Mutating an antibody Fv against a MoaD family protein

The target was a MoaD family protein from candidate division MSBL1, or possibly one domain of it.

Target sequence: MSVEVRFFANFREILGYKEIDVSVGTVRELLERLSDENKELAEKLFKDKEKLELNKSVNIMVNGRSTEHLDGIDTELGEGDTVAVFPPVAGG

Starting Fv, numbered sequentially along each chain: VH: EVQLVESGGGLVQPGGSLRLSCAASGFTVDDYPIHWVRQAPGQGLEWVAYIYDYRGRTSYADSVKGRFTISADTSKNTAYLQMNSLRAEDTAVYYCARLNVGIRYRGFKNNFDYWGQGTLVTVSS VL: DIQMTQSPSSLSASVGDRVTITCRASQSTNDPVAWYQQKPGKAPKLLIYSDSYLASGVPSRFSGSRSGTDFTLTISSLQPEDFATYYCQQYDYRLRWFTFGQGTKVEIK

All structures and effects on binding described here were computed, and none was measured.

The first design carried light Y93W. The original tyrosine lay against target Glu32, Arg33 and Asp36, hydrogen bonding to the backbones of the first two and to Asp36. With tryptophan the modelled interaction got stronger, and this design became the parent sequence. The indole gave up the backbone bonds but kept a bond to Asp36 and extended its packing to target Glu29, while heavy Asn110 gained a bond to target Glu37. A broader ring probably covered more of this helix while still offering a hydrogen bond donor.

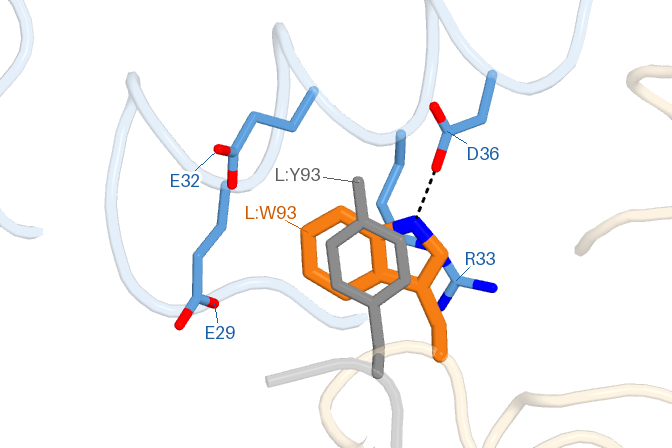
Light Y93W beside target Glu29, Glu32, Arg33 and Asp36, with the old side chain gray, the new one orange and target residues blue. The close-ups each come from a single predicted structure, whose polar contacts are dashed; only those that persist from model to model count as bonds in the text.

Heavy Y105P replaced a CDR-H3 tyrosine that touched target Tyr17, Glu19 and Ile20 and formed a backbone-to-backbone hydrogen bond with target Asp21. The mutation was predicted to be helpful and was carried forward. Proline kept only the Tyr17 contact and the backbone bond, so added packing could not explain the gain. Its ring may have held the loop in a shape suited to pairing with the target strand.

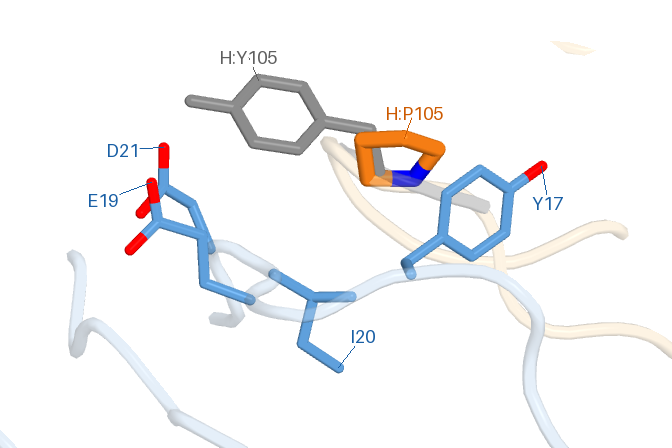
Heavy Y105P with target Tyr17, Glu19, Ile20 and Asp21.

Heavy V101M lengthened a side chain that rested on target Glu37. The modelled interaction got weaker, and valine was retained. Methionine reached target Asp36 as well as Glu37, and heavy Arg55 gained a hydrogen bond to target Ser35, so the contacts offered no clear reason for the loss.

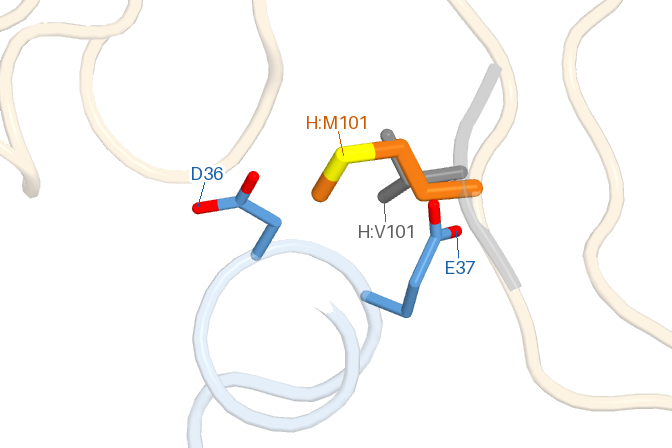
Heavy V101M with target Asp36 and Glu37.

The next design combined heavy G102H and F108Q with light R94M and R96F. Heavy Gly102 bonded to target Glu37 through its backbone, and heavy Phe108 lay on target Val22, Arg33 and Glu37. Light Arg94 had no stable contact, and light Arg96 only grazed target Glu32 and Asp36. The set was predicted to be very harmful, and no reliable binding arrangement emerged. Crowding at the glycine or loss of the phenyl ring could have been responsible, but the four effects could not be separated.

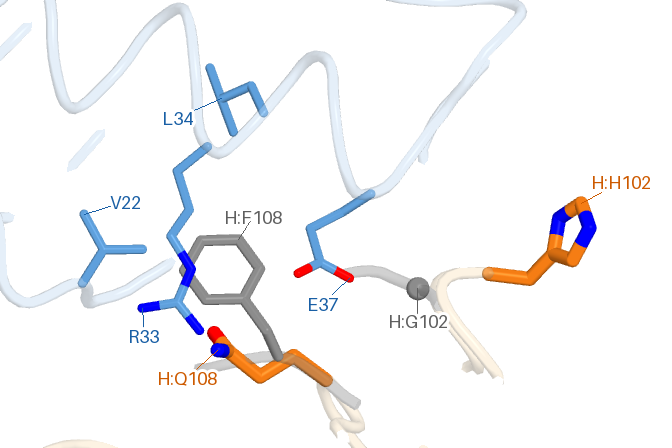
Heavy F108Q and G102H, overlaid on the parent pose, with target Val22, Arg33, Leu34 and Glu37.

Heavy Y52D, R57F and P105A were then tested with light D31Q. Heavy Tyr52 packed and hydrogen bonded at target Asp36, heavy Arg57 formed a salt bridge with that same residue, heavy Pro105 met target Tyr17 and Asp21, and light Asp31 paired with target Arg33. The modelled interaction became far weaker, leaving the Fv without a dependable placement. Removing two salt bridges while introducing an acid near target Asp36 plausibly spoiled the charge match.

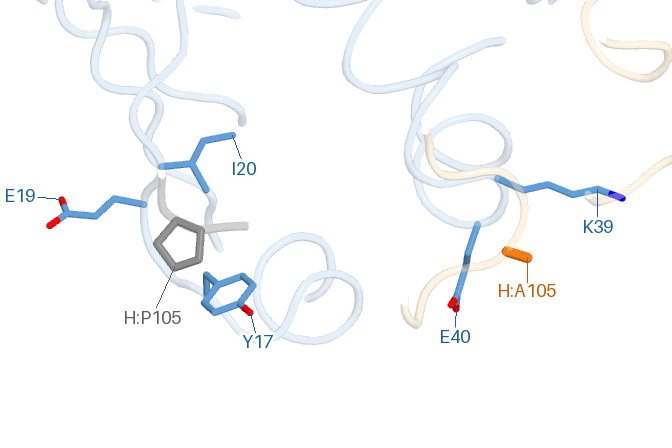
Heavy P105A, overlaid on the parent pose, with target Tyr17, Glu19, Ile20, Lys39 and Glu40.

Heavy P105D on its own exchanged the proline that contacted target Tyr17 and bonded to the Asp21 backbone. This was predicted to be harmful. Aspartate hardly reached Tyr17 and lost the backbone bond, and heavy Val101 and Gly102 also lost contacts with target Glu37, although heavy Asp30 gained a salt bridge to target Lys39. A more flexible, negatively charged residue may have unsettled the loop beside an already acidic strand.

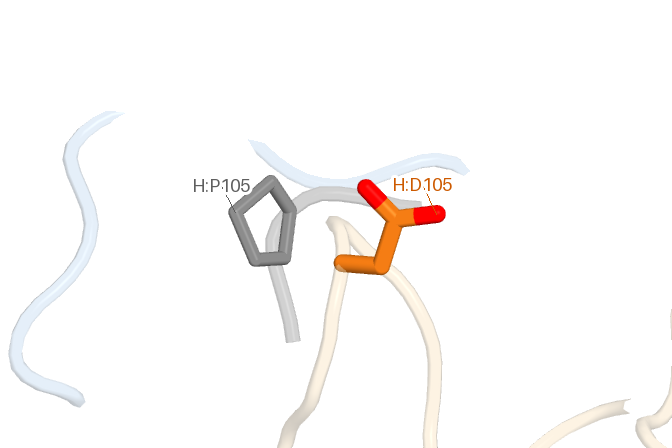
Heavy P105D, with the parent binder overlaid on the new pose and no target residue near enough to be drawn.

Another design joined heavy Y54L, R57Y, G102Y and R104K. In the parent sequence, heavy Tyr54 lay on target Lys39, Ala42 and Lys49 and bonded to the Lys39 backbone. Heavy Arg57 paired with target Asp36, heavy Gly102 bonded to target Glu37, and heavy Arg104 brushed target Tyr17 and Ile20. A much weaker interaction was modelled, with no trustworthy pose. The lost salt bridge and the bulky replacement for glycine were possible causes, though neither was tested alone.

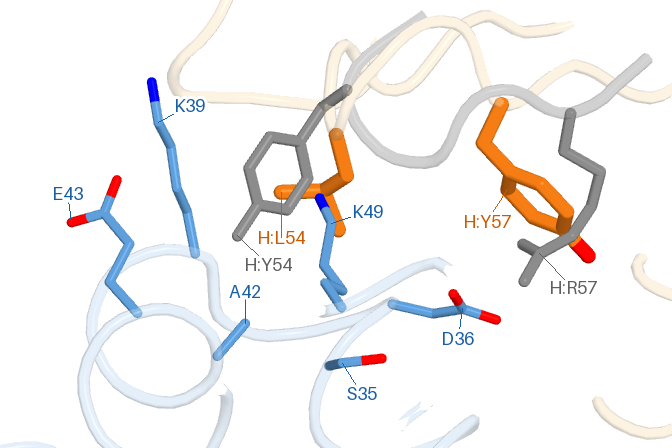
Heavy Y54L and R57Y with target Ser35, Asp36, Lys39, Ala42, Glu43 and Lys49.

Heavy R55L removed an arginine that touched target Ser35, formed a salt bridge with target Asp36 and bonded to the backbone of target Lys49. The mutation was predicted to be harmless but brought no gain, so the parent sequence stayed. Leucine simply packed on Asp36, and heavy Tyr52 lost its contacts there. The arginine's polar bonds were apparently dispensable, perhaps because heavy Arg57 offered Asp36 another positive partner.

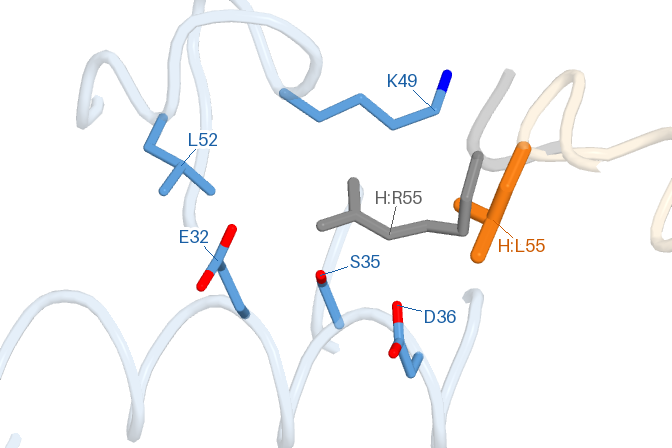
Heavy R55L with target Glu32, Ser35, Asp36, Lys49 and Leu52.

Heavy L99A, V101P, P105Y and K109T all fell within CDR-H3. Heavy Leu99 had no consistent target contact, heavy Val101 rested on target Glu37, heavy Lys109 just reached it, and heavy Pro105 met target Tyr17 and Asp21. Together they were predicted to be severely harmful, and the complex could not be modelled with confidence. The design undid the earlier proline gain and put a proline elsewhere, which may have reshaped the loop.

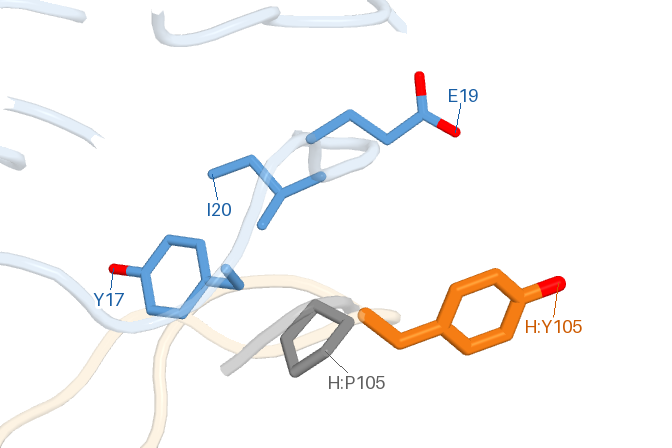
Heavy P105Y with target Tyr17, Glu19 and Ile20.

Heavy V101P and K109Y were next paired with light W93Y and R94K. The two heavy residues sat by target Glu37, the lysine only marginally. Light Trp93 covered target Glu29, Glu32 and Arg33 and bonded to Asp36, whereas light Arg94 had no lasting partner. The modelled interaction weakened sharply and yielded no credible pose. Sharing heavy V101P with the preceding design cast suspicion on that proline, without proving it responsible.

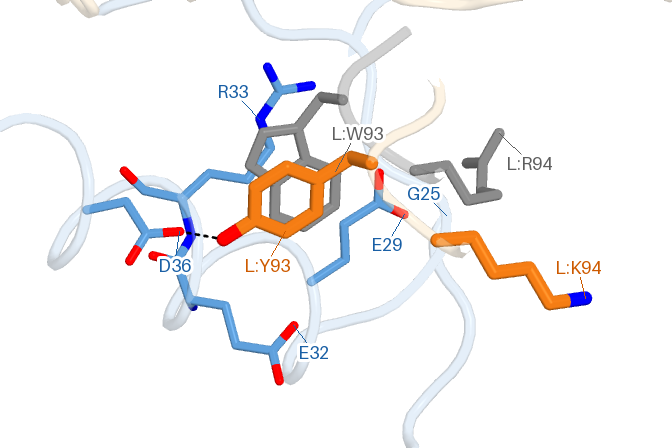
Light W93Y and R94K with target Gly25, Glu29, Glu32, Arg33 and Asp36.

Light W93Y was then made alone, replacing the indole that spanned target Glu29, Glu32 and Arg33 and bonded to Asp36. The reversion was predicted to be harmful. Tyrosine bonded to Asp36 and the Arg33 backbone but packed only on Arg33. As in the first design, coverage of the helix seemed to matter more than additional hydrogen bonding.

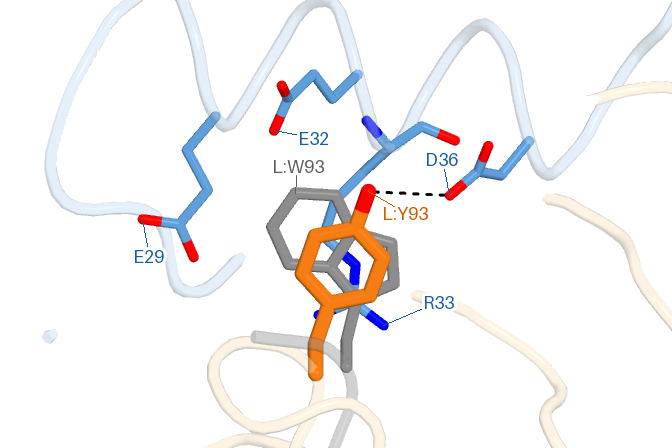
Light W93Y with target Glu29, Glu32, Arg33 and Asp36.

Heavy I103L swapped in an isomer for the isoleucine nestled among target Leu15, Ile20, Leu34 and Glu37. The modelled interaction got much weaker. Yet leucine kept all those neighbors, added target Phe7 and Tyr17, and bonded to Tyr17 through its backbone, as did heavy Arg104. The contacts did not account for the result, although branching farther from the backbone might have strained the fit in this largely hydrophobic pocket.

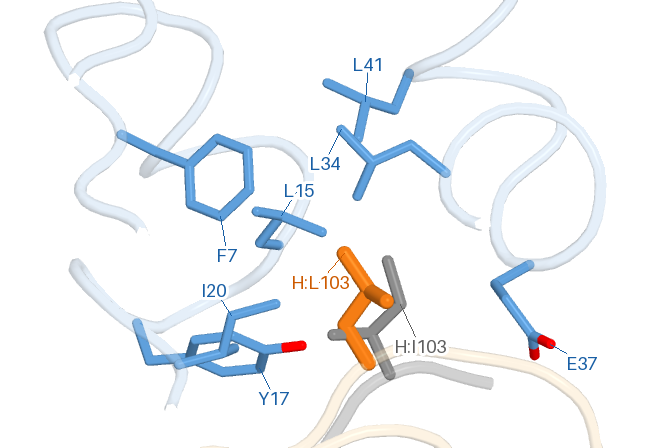
Heavy I103L with target Phe7, Leu15, Tyr17, Ile20, Leu34, Glu37 and Leu41.

Heavy Y54R put a positive charge in place of the ring that lay on target Lys39, Ala42 and Lys49 and bonded to the Lys39 backbone. The prediction was for a weaker interaction. Arginine bonded to the backbone of target Ser35 but lost the packing and sat close to Lys49, while heavy Gly107 lost its backbone bond to target Asp21. Charge repulsion and the missing ring probably both contributed.

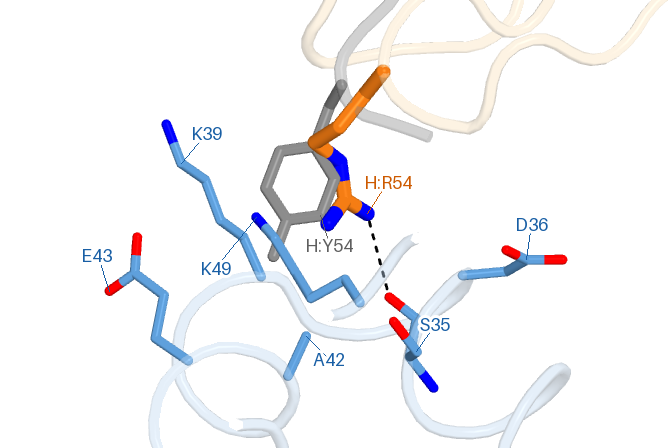
Heavy Y54R with target Ser35, Asp36, Lys39, Ala42, Glu43 and Lys49.

Heavy F108L trimmed the residue seated on target Val22, Arg33 and Glu37. This single mutation was predicted to be highly harmful, and no convincing complex remained. Since leucine is also hydrophobic, the site likely needed the size or flat face of an aromatic ring.

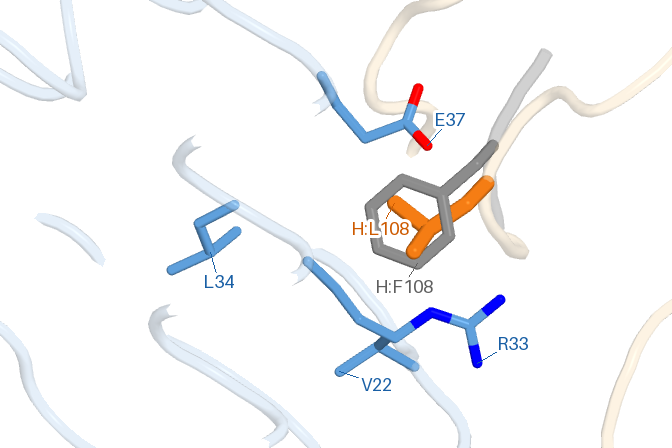
Heavy F108L with target Val22, Arg33, Leu34 and Glu37.

Heavy D31G, F108W and N110Q were combined with light W93F. Heavy Asp31 had formed a salt bridge with target Lys39, heavy Phe108 had covered target Val22, Arg33 and Glu37, and heavy Asn110 had skimmed the latter two. Light Trp93 had lain along target Glu29, Glu32 and Arg33, bonded to Asp36. The modelled interaction got weaker. Heavy Trp108 additionally reached target Val24, Leu30 and Leu34 and bonded to the Ser23 backbone, and heavy Gln110 bonded to target Glu37. However, the Lys39 salt bridge was gone, and light Phe93 kept its packing but could not bond to Asp36. Those losses may have outweighed the gains, leaving the merit of heavy Trp108 unresolved.

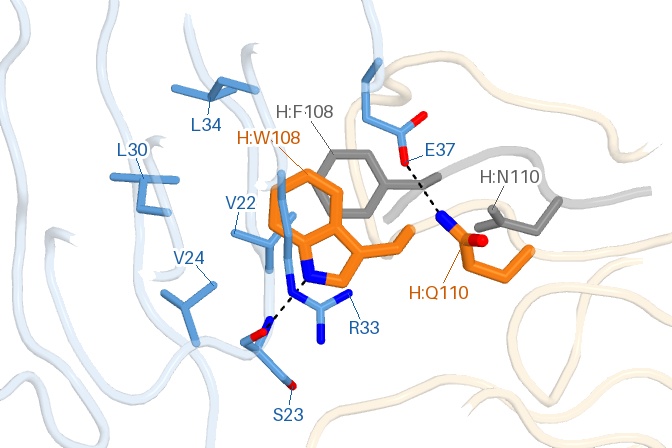
Heavy F108W and N110Q with target Val22, Ser23, Val24, Leu30, Arg33, Leu34 and Glu37.

A further design carried heavy Y54F, R55L, V101M and K109I. Heavy Tyr54 had contacted target Lys39, Ala42 and Lys49, and heavy Arg55 had engaged target Ser35, Asp36 and Lys49. Heavy Val101 and, faintly, Lys109 had touched target Glu37. The combination was predicted to be helpful and became the parent sequence. Heavy Phe54 gave up the bond to the Lys39 backbone but added packing on target Glu43, heavy Leu55 lay on Asp36 and Lys49, and heavy Met101 and Ile109 touched Glu37 much as their predecessors had. Heavy Tyr52 and Gly107 lost their contacts with target Asp36 and Asp21, respectively. Two nonpolar neighbors may have suited the hydrocarbon stems of the target's lysines. Still, R55L alone had been neutral and V101M alone unfavorable, so the credit belonged to the set.

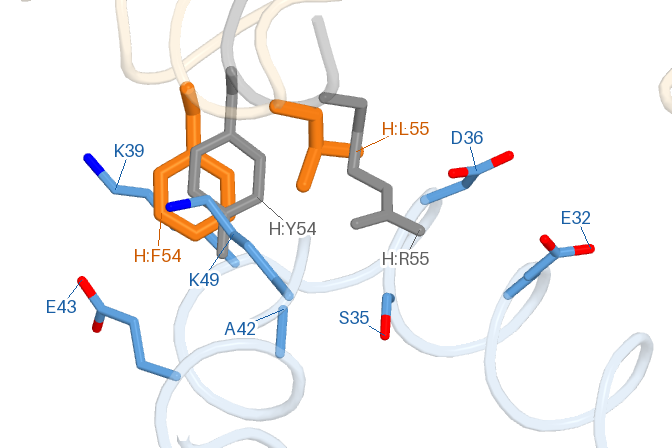
Heavy Y54F and R55L with target Glu32, Ser35, Asp36, Lys39, Ala42, Glu43 and Lys49.

Heavy T28S altered a CDR-H1 residue with no regular target contact. The modelled interaction was essentially unchanged, and the mutation was not kept. Serine likewise stayed clear of the target, which probably explained the tolerance, and a new salt bridge between heavy Asp30 and target Lys39 brought no evident benefit.

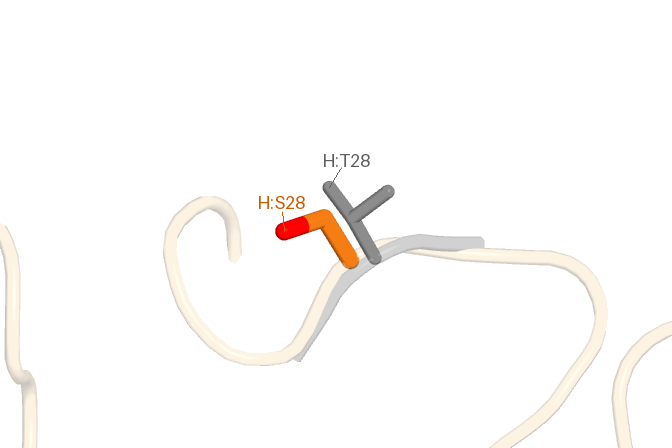
Heavy T28S, with no target residue near enough to be drawn.

Heavy F54Y, L55S, G102Q and R104Q were tested together. Heavy Phe54 covered target Lys39, Ala42, Glu43 and Lys49, and heavy Leu55 touched target Asp36 and Lys49. Heavy Gly102 bonded to target Glu37, and heavy Arg104 lightly met target Tyr17 and Ile20. These mutations were predicted to be harmful. Heavy Tyr54 regained the Lys39 backbone bond but left Ala42 and Glu43, heavy Ser55 scarcely reached Lys49, and heavy Gln102 lost the Glu37 bond. New contacts, including packing and a hydrogen bond between heavy Gln104 and target Tyr17, apparently did not compensate.

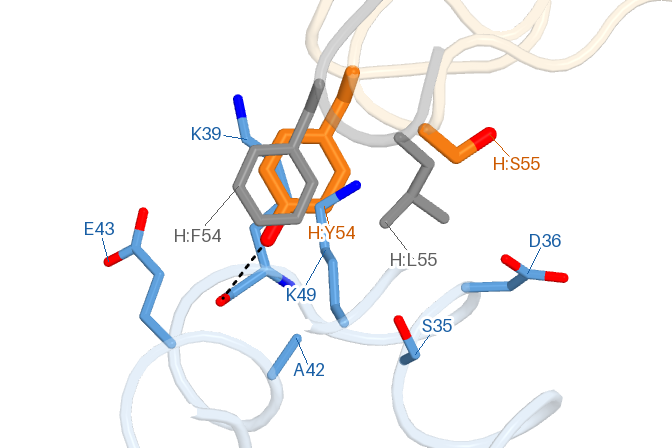
Heavy F54Y and L55S with target Ser35, Asp36, Lys39, Ala42, Glu43 and Lys49.

The best design overall therefore carried light Y93W with heavy Y54F, R55L, V101M, Y105P and K109I. Its modelled interaction was far stronger than that of the starting Fv, and its interface was predicted with confidence.

Final sequence: VH: EVQLVESGGGLVQPGGSLRLSCAASGFTVDDYPIHWVRQAPGQGLEWVAYIYDFLGRTSYADSVKGRFTISADTSKNTAYLQMNSLRAEDTAVYYCARLNMGIRPRGFINNFDYWGQGTLVTVSS VL: DIQMTQSPSSLSASVGDRVTITCRASQSTNDPVAWYQQKPGKAPKLLIYSDSYLASGVPSRFSGSRSGTDFTLTISSLQPEDFATYYCQQYDWRLRWFTFGQGTKVEIK

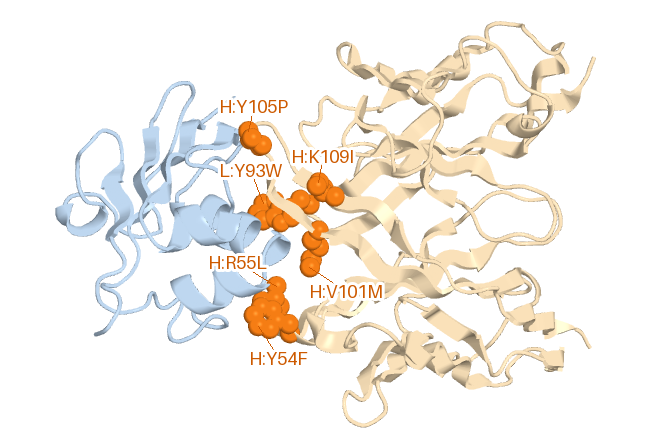
The whole final complex, with the target pale blue, the binder pale orange and side chains that differ from the start as orange spheres.

The predictions favored a binder that gripped the target helix around Arg33 to Glu37 and the neighboring strand with closely fitted side chains. They preferred isoleucine at heavy 103 among target Leu15, Ile20 and Leu34, an aromatic ring at heavy 108 over target Val22 and Arg33, and proline at heavy 105 beside target Tyr17 and Asp21. Tryptophan at light 93 supplied both broad packing and a bond to target Asp36. Phenylalanine and leucine at heavy 54 and 55 suited the surface near target Lys49, at least alongside heavy Met101 and Ile109.

The best model also retained heavy Gly102 and Asn110 against target Glu37 and a rim of complementary charges: heavy Asp31 with target Lys39, light Asp31 with target Arg33, light Arg94 with target Glu29, and heavy Arg57 and light Arg96 with target Asp36. None of these was tested singly. The predictions argued most clearly against leucine at heavy 103 or 108, and also against aspartate at heavy 105, arginine at heavy 54 and tyrosine at light 93. A gain in contacts was not in itself a sign of stronger predicted binding.